# Nanobody variants against bacterial arsenate reductase

Target, bacterial arsenate reductase: MKLYGIPNCNTVKKARTWLTKNHIDIPFHDFKKQGVSEELLKAWLKQVNWEKLVNRQGTTWRQLPDEAKAAVCDESSAIRLMLEKSSVIKRPVLEMDGKIILGFDEAIYQTLFRTK

Starting nanobody, numbered sequentially along the chain: EVQLLESGGGLVQPGGSLRLSCAASGFTSDSGLSSWVRQAPGKGPEWVSGIIEIFDRIYYARSVEGRFTISRDNSKNTLYLQMNSLRAEDTAVYYCAKSDSVVLGLDDDSFLHRGQGTLVTVSS

Here is the predicted structure of the unmutated complex.
Amino acid sequence: MKLYGIPNCNTVKKARTWLTKNHIDIPFHDFKKQGVSEELLKAWLKQVNWEKLVNRQGTTWRQLPDEAKAAVCDESSAIRLMLEKSSVIKRPVLEMDGKIILGFDEAIYQTLFRTK
Amino acid sequence: EVQLLESGGGLVQPGGSLRLSCAASGFTSDSGLSSWVRQAPGKGPEWVSGIIEIFDRIYYARSVEGRFTISRDNSKNTLYLQMNSLRAEDTAVYYCAKSDSVVLGLDDDSFLHRGQGTLVTVSS
């Protein structure tokens, strides 16, 4: 299991606080410090559409020139953007059993980490 | 074309029961999340219950756990929510939502595929 994101993002902080409170110790991958590889993004995009992985509601996307936004129209162009500007990647990403979950919700995390 | 149609809402007394249904069409692949979301008057939307399809696990919001039961019939492509022991605070418009991925933000594209909603009113 692994958590990916940017540590000072509010949603990432909520996820990490919840994990600590519940005594769950999993590795954290900091996009800014450790980078993002094309191989990682390709593996995630086998599971989710690029439109779900790119955070088009965030400041980094909204500050792009209109031409740059229009150029992001398929998986290849989305990968190039995410490699260049990792802040556009939706976060946190929880990787569990080879699958990914985007974002944080307390009830859903409780269900995912419940032993049974 | 993706379509979701909620039904089964109505007026019920506290302690009563209702069963909501969601007929889905136009989905041809794995769904990441099949869920019920509700929005009370003057409030933001909240997750009520859902099926995390890739793990075959069911979640419930803490406020409804033990009272509500989610289920599905894949042969009819239908999602259900059995609501028991209803309370005034359960009053809301209930939506079903489907997403091809497990995306947990209610303020983004995860709501793209939802129905018109069905109103549940719990009142004496």

All structures and binding changes described here are computed predictions, not laboratory measurements.

## Trial 1

The starting nanobody, the first template, receives proline in place of Ile52, isoleucine in place of Asp100 and glycine in place of Ser101. The original residues respectively touch target Leu112, graze Gln47 and rest against Val48. Predicted binding is greatly reduced, and no reliable binding mode emerges. Lost packing or altered loop shape could be responsible, but no single mutation can be blamed.

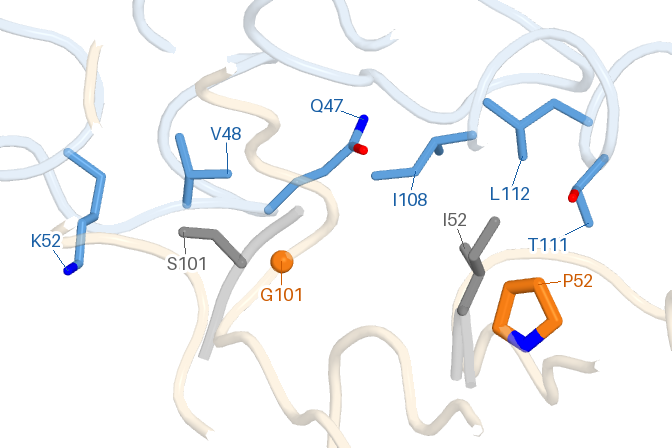
Glycine in place of Ser101 and proline in place of Ile52 (old side chains gray, new orange), with target residues including Val48 and Leu112 in blue. Only one of the repeated predictions is pictured each time, with dashes for its possible hydrogen bonds; a bond that most other predictions lack is treated as absent in the text.

## Trial 2

This trial puts histidine in place of Tyr59, glutamate in place of Asp100 and aspartate in place of Ser110. The tyrosine lies against target Ile108 and Thr111, while the other two only brush Gln47 and Lys52, respectively. The variant is predicted to bind more weakly. Its placement is uncertain, and the effects of the three mutations cannot be separated.

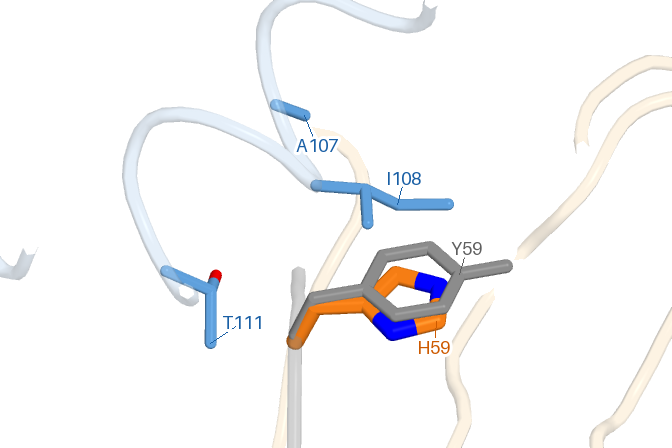
Histidine in place of Tyr59, with target Ala107, Ile108 and Thr111.

## Trial 3

Threonine goes in place of Val103, a CDR3 residue touching target Lys52 and Leu102. Predicted binding is essentially unchanged, and the template keeps valine. Threonine retains only the Leu102 contact, for which its valine-like branched shape may suffice.

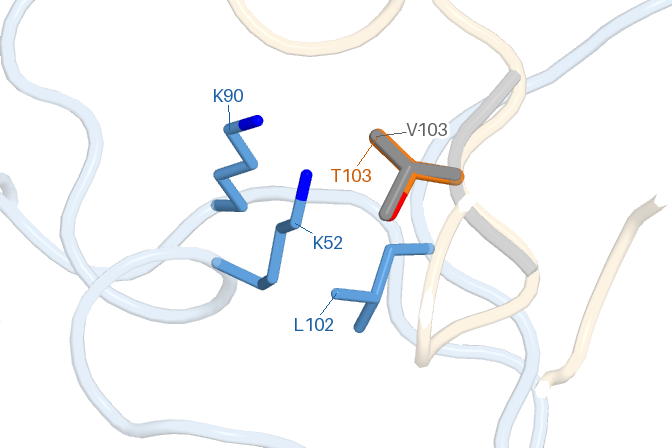
Threonine in place of Val103, with target Lys52, Lys90 and Leu102.

## Trial 4

Glutamate in place of Asp100, which grazes target Gln47, is now tested alone. Expected affinity stays about level, so the mutation is not kept. The longer acid only skims target Lys52. This suggests that the loss in trial 2 involves one or both of the other mutations.

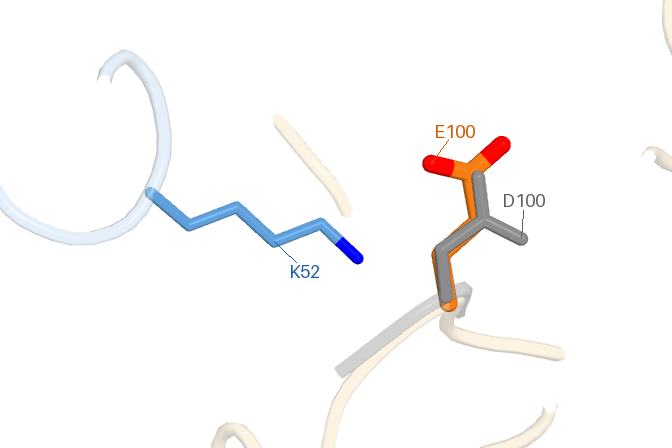
Glutamate in place of Asp100, with target Lys52.

## Trial 5

CDR2 takes tyrosine in place of Ile58, which has only glancing contact with target Thr111. The variant is predicted to bind about as well as the template and is set aside. Tyrosine touches Thr111 just as lightly, so its ring apparently finds no additional surface to cover.

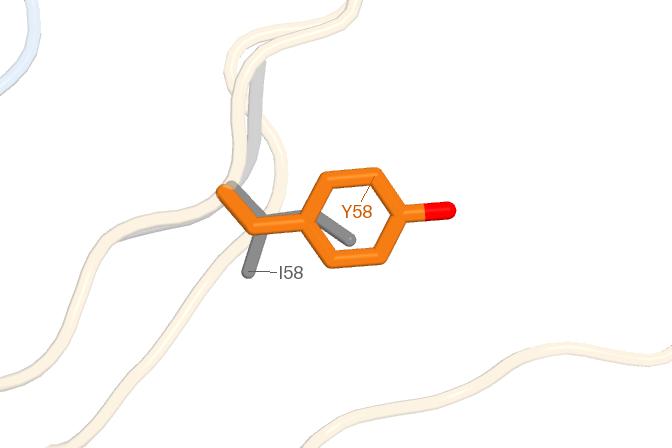
Tyrosine in place of Ile58, with no target residue near enough to show.

## Trial 6

Three mutations come together: valine in place of Phe55, tryptophan in place of Val102 and aspartate in place of Leu104. Phe55 covers target Met96, Lys99, Ile101 and Leu112. Val102 and Leu104 both touch target Ile101 and form backbone hydrogen bonds with target Leu102, and Leu104 also nestles among target Gly103, Phe104, Asp105, Ile108 and Tyr109.

The combination is predicted to destabilize the complex severely, leaving no dependable pose. Putting a charge in leucine's largely nonpolar site is a plausible cause, though the other changes may contribute.

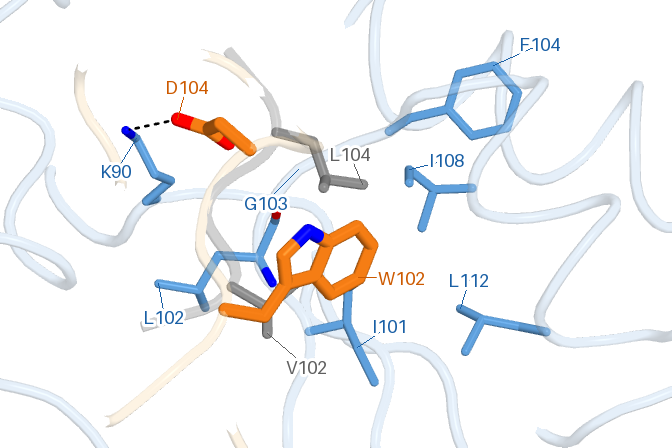
Aspartate in place of Leu104 and tryptophan in place of Val102, with target residues including Ile101, Leu102, Phe104 and Ile108.

## Trial 7

The only mutation is phenylalanine in place of Leu104, whose site includes target Ile101, Phe104, Ile108 and Tyr109. It is expected to reduce affinity. The new contacts cannot be assigned with confidence, but since phenylalanine is also hydrophobic, the likely problem is the size and flat shape of its ring.

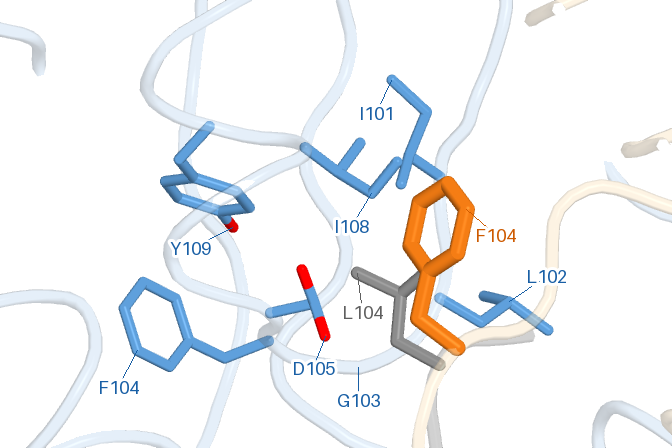
Phenylalanine in place of Leu104, with target residues including Ile101, Phe104, Ile108 and Tyr109.

## Trial 8

Glutamine is introduced in place of Ile54, which leans on target Lys99. Predicted binding hardly moves, and the template stands. Glutamine meets the same lysine, suggesting that this contact does not require a strictly hydrophobic partner.

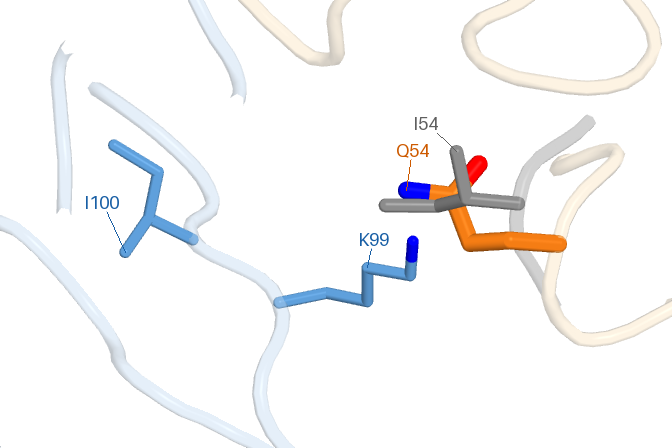
Glutamine in place of Ile54, with target Lys99 and Ile100.

## Trial 9

Aspartate goes in place of the nanobody's Leu112, a CDR3 residue with no persistent target contact. Predicted binding is improved, and this variant becomes the template. Asp112 forms a salt bridge with target Lys52, while nanobody Leu104 gains packing against target Leu102. The benefit probably comes from giving the positive lysine an acidic partner at a previously unused position.

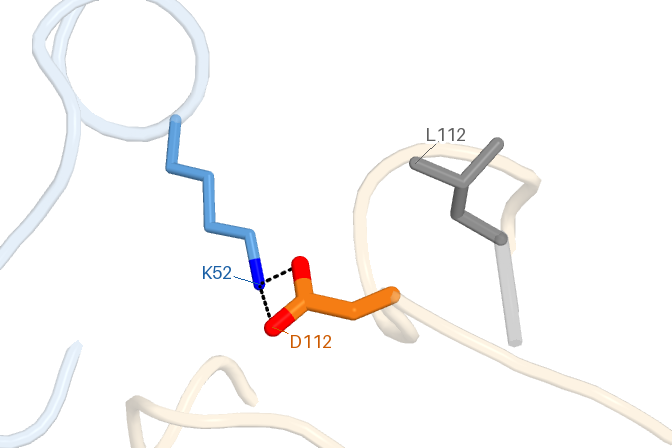
Aspartate in place of nanobody Leu112, with target Lys52 and the old binder overlaid on the new pose.

## Trial 10

The new template receives tyrosine in place of Ile52, which sits against target Thr111 and Leu112. This is predicted to diminish binding sharply. No trustworthy pose results, perhaps because the long aromatic side chain cannot fit where CDR2 meets the target helix.

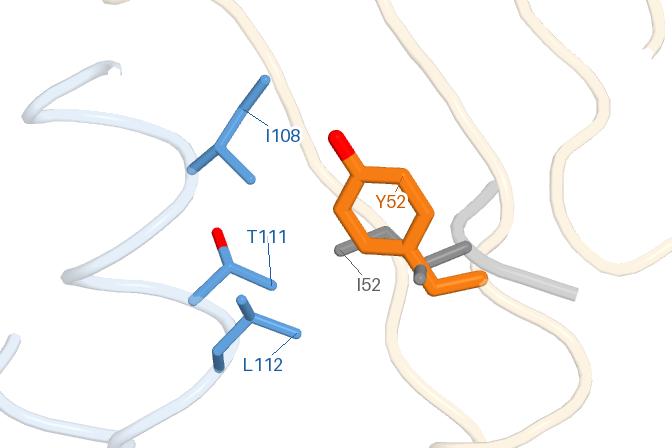
Tyrosine in place of Ile52, with target Ile108, Thr111 and Leu112.

## Trial 11

Valine is tried in place of Leu104, which contacts target Ile101 through Asp105, plus Ile108 and Tyr109. The nanobody is predicted to bind more weakly. Valine preserves the backbone hydrogen bond but no longer packs against target Ile101, Leu102 or Tyr109. It seems too short to fill the site.

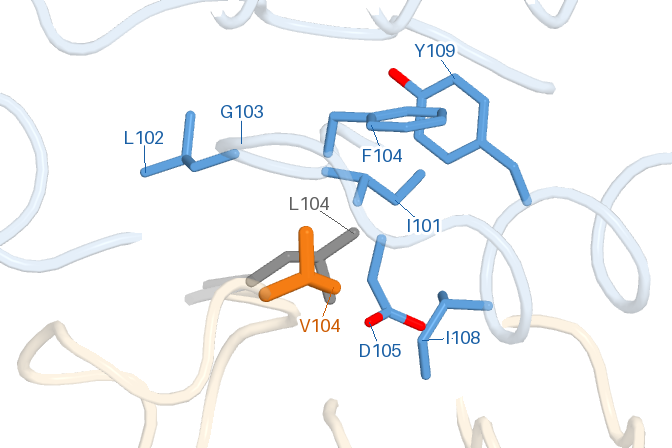
Valine in place of Leu104, with target residues including Ile101, Leu102 and Tyr109.

## Trial 12

Tryptophan in place of Leu104 alters the same site, between target Ile101 and the helix bearing Ile108 and Tyr109. Expected affinity falls steeply, and the nanobody cannot be placed reliably. As with phenylalanine, a rigid aromatic group probably exceeds the available space.

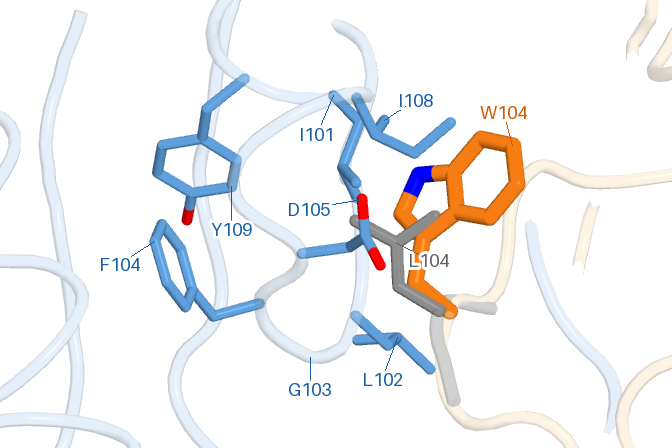
Tryptophan in place of Leu104, with target residues including Ile101, Ile108 and Tyr109.

## Trial 13

CDR2 receives valine in place of Tyr59, whose side chain rests on target Ile108 and Thr111. The mutation is predicted to destabilize the complex. Valine touches both residues and also target Ala107, while nanobody Ile52 trades its contact with target Thr111 for one with Ile108. The contacts alone do not explain the loss, though tyrosine's broad ring may cover the helix better.

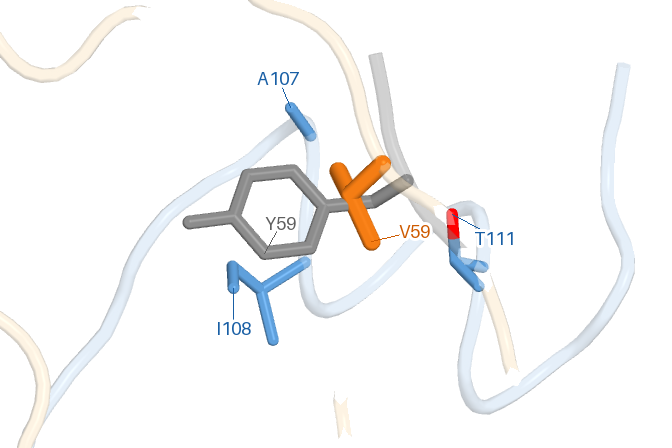
Valine in place of Tyr59, with target Ala107, Ile108 and Thr111.

## Trial 14

Proline goes in place of Phe55, which spans target Met96, Lys99, Ile101 and Leu112. Predicted binding is reduced. Proline gives up that patch and merely grazes target Asp97. Target Thr111 also loses its packing with nanobody Ile52 and the hydrogen bond between its backbone and nanobody Arg57, so proline may disturb the surrounding loop as well.

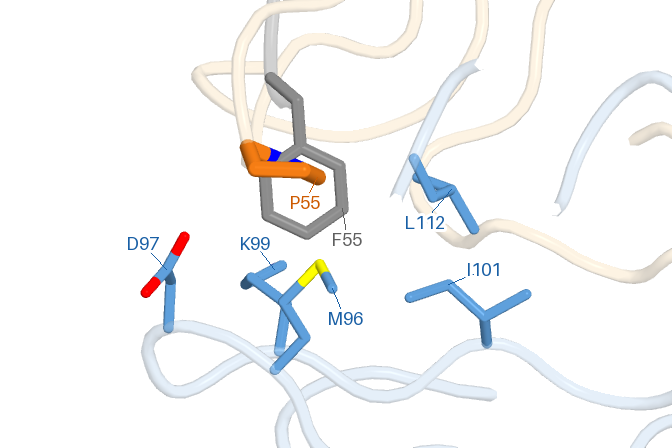
Proline in place of Phe55, with target Met96, Asp97, Lys99, Ile101 and Leu112.

## Trial 15

Methionine is tested in place of Phe55, over the same patch of target strands and helix. Expected affinity is about the same, and phenylalanine stays. Methionine reaches only target Met96 and Leu112, suggesting that hydrophobic contact with these residues matters more than aromaticity.

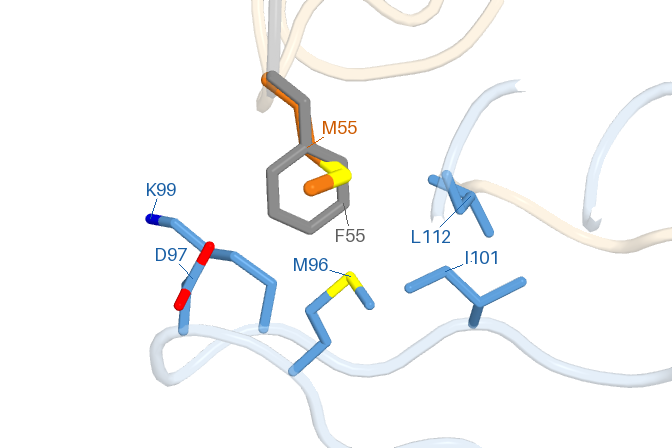
Methionine in place of Phe55, with target residues including Met96 and Leu112.

## Trial 16

CDR3 takes isoleucine in place of Val102, which touches target Ile101 and pairs its backbone with target Leu102. The mutation is expected to enhance affinity and joins Asp112 in the template. Ile102 keeps both interactions, while nanobody Phe55 loses contact with target Ile101. No new partner explains the gain, but the extra carbon may fit more snugly against Ile101.

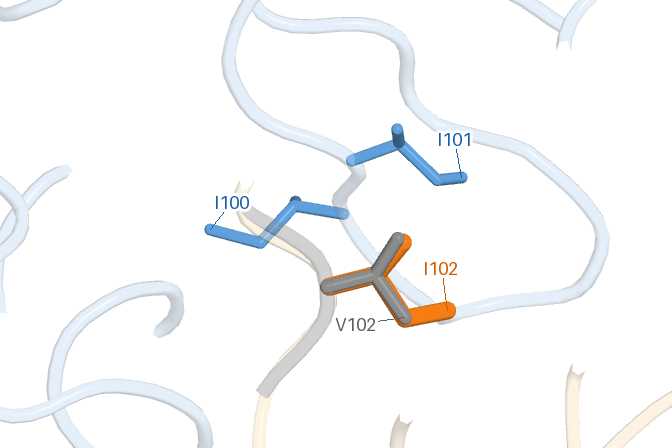
Isoleucine in place of Val102, with target Ile100 and Ile101.

## Trial 17

Tyrosine goes in place of Leu104, still surrounded by target Ile101 through Asp105, Ile108 and Tyr109. The variant is predicted to bind far more weakly and has no well-defined pose. The ring probably crowds the site, and burying its hydroxyl could add a further cost.

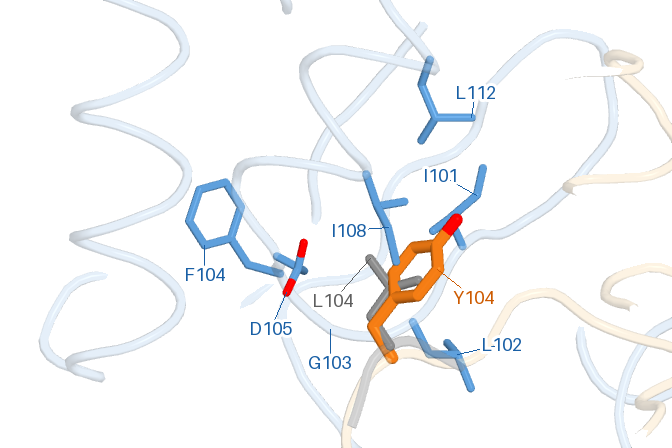
Tyrosine in place of Leu104, with target residues including Ile101, Phe104 and Ile108.

## Trial 18

This trial combines asparagine in place of Asp30, valine in place of Ile54 and alanine in place of Ser99. Asp30, in CDR1, has no lasting target contact, Ile54 rests on target Lys99, and Ser99 hydrogen-bonds to target Lys52. Together the mutations are predicted to boost binding greatly, and all are kept.

Asn30 still lacks a steady partner, Val54 maintains the Lys99 contact, and Ala99 loses the hydrogen bond and only brushes Lys52. Elsewhere, nanobody Val103 gains packing against target Lys90, as does nanobody Asp109 against target Lys52. CDR3 may settle more favorably, but these contacts do not clearly explain so large a gain, and no mutation can be credited alone.

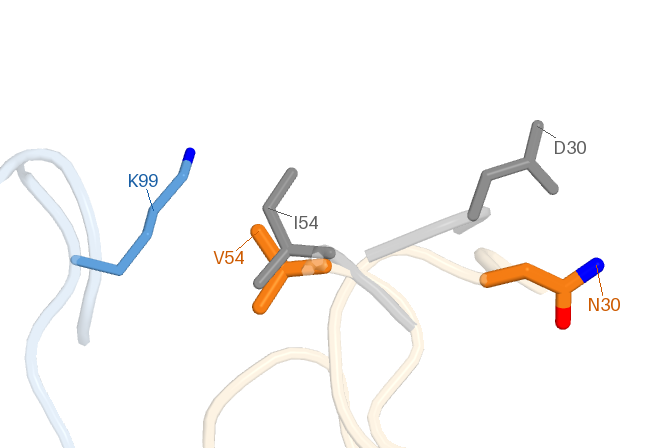
Valine in place of Ile54 and asparagine in place of Asp30, with target Lys99.

## The final design and the target's preferences

The best design, from trial 18, carries Asn30, Val54, Ala99, Ile102 and Asp112. It has a confidently modelled interface and is predicted to bind much more tightly than the starting nanobody.

Final sequence: EVQLLESGGGLVQPGGSLRLSCAASGFTSNSGLSSWVRQAPGKGPEWVSGIIEVFDRIYYARSVEGRFTISRDNSKNTLYLQMNSLRAEDTAVYYCAKADSIVLGLDDDSFDHRGQGTLVTVSS

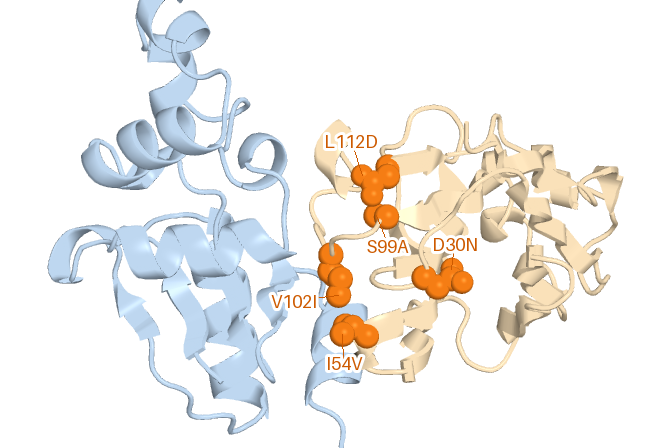
The final complex, with the target pale blue, the nanobody pale orange and side chains that differ from the start as orange spheres.

The predictions favor a CDR3 whose backbone pairs with target Leu102 through positions 102 and 104. Isoleucine is preferred to valine at 102, and leucine outperforms every alternative tried at 104. Acidic side chains suit the nearby positive charges: nanobody Asp112 pairs with target Lys52, and Asp109 with target Arg56 and Lys90.

In CDR2, the predictions favor Ile52 and Tyr59 against the target helix and a sizable hydrophobic residue, phenylalanine or methionine, at 55. Nanobody Arg57 hydrogen-bonds to the backbone of target Thr111, Leu112 and Arg114, and framework Trp47 touches target Asp105 and Ile108, though neither is varied. Nanobody positions 54, 58, 100 and 103 tolerate the single mutations tried, while Asn30, Val54 and Ala99 are supported only as a set.

The changes to avoid in the nanobody, according to the predictions, are aromatic rings or the shorter valine at 104, tyrosine at 52, proline at 55 and valine at 59.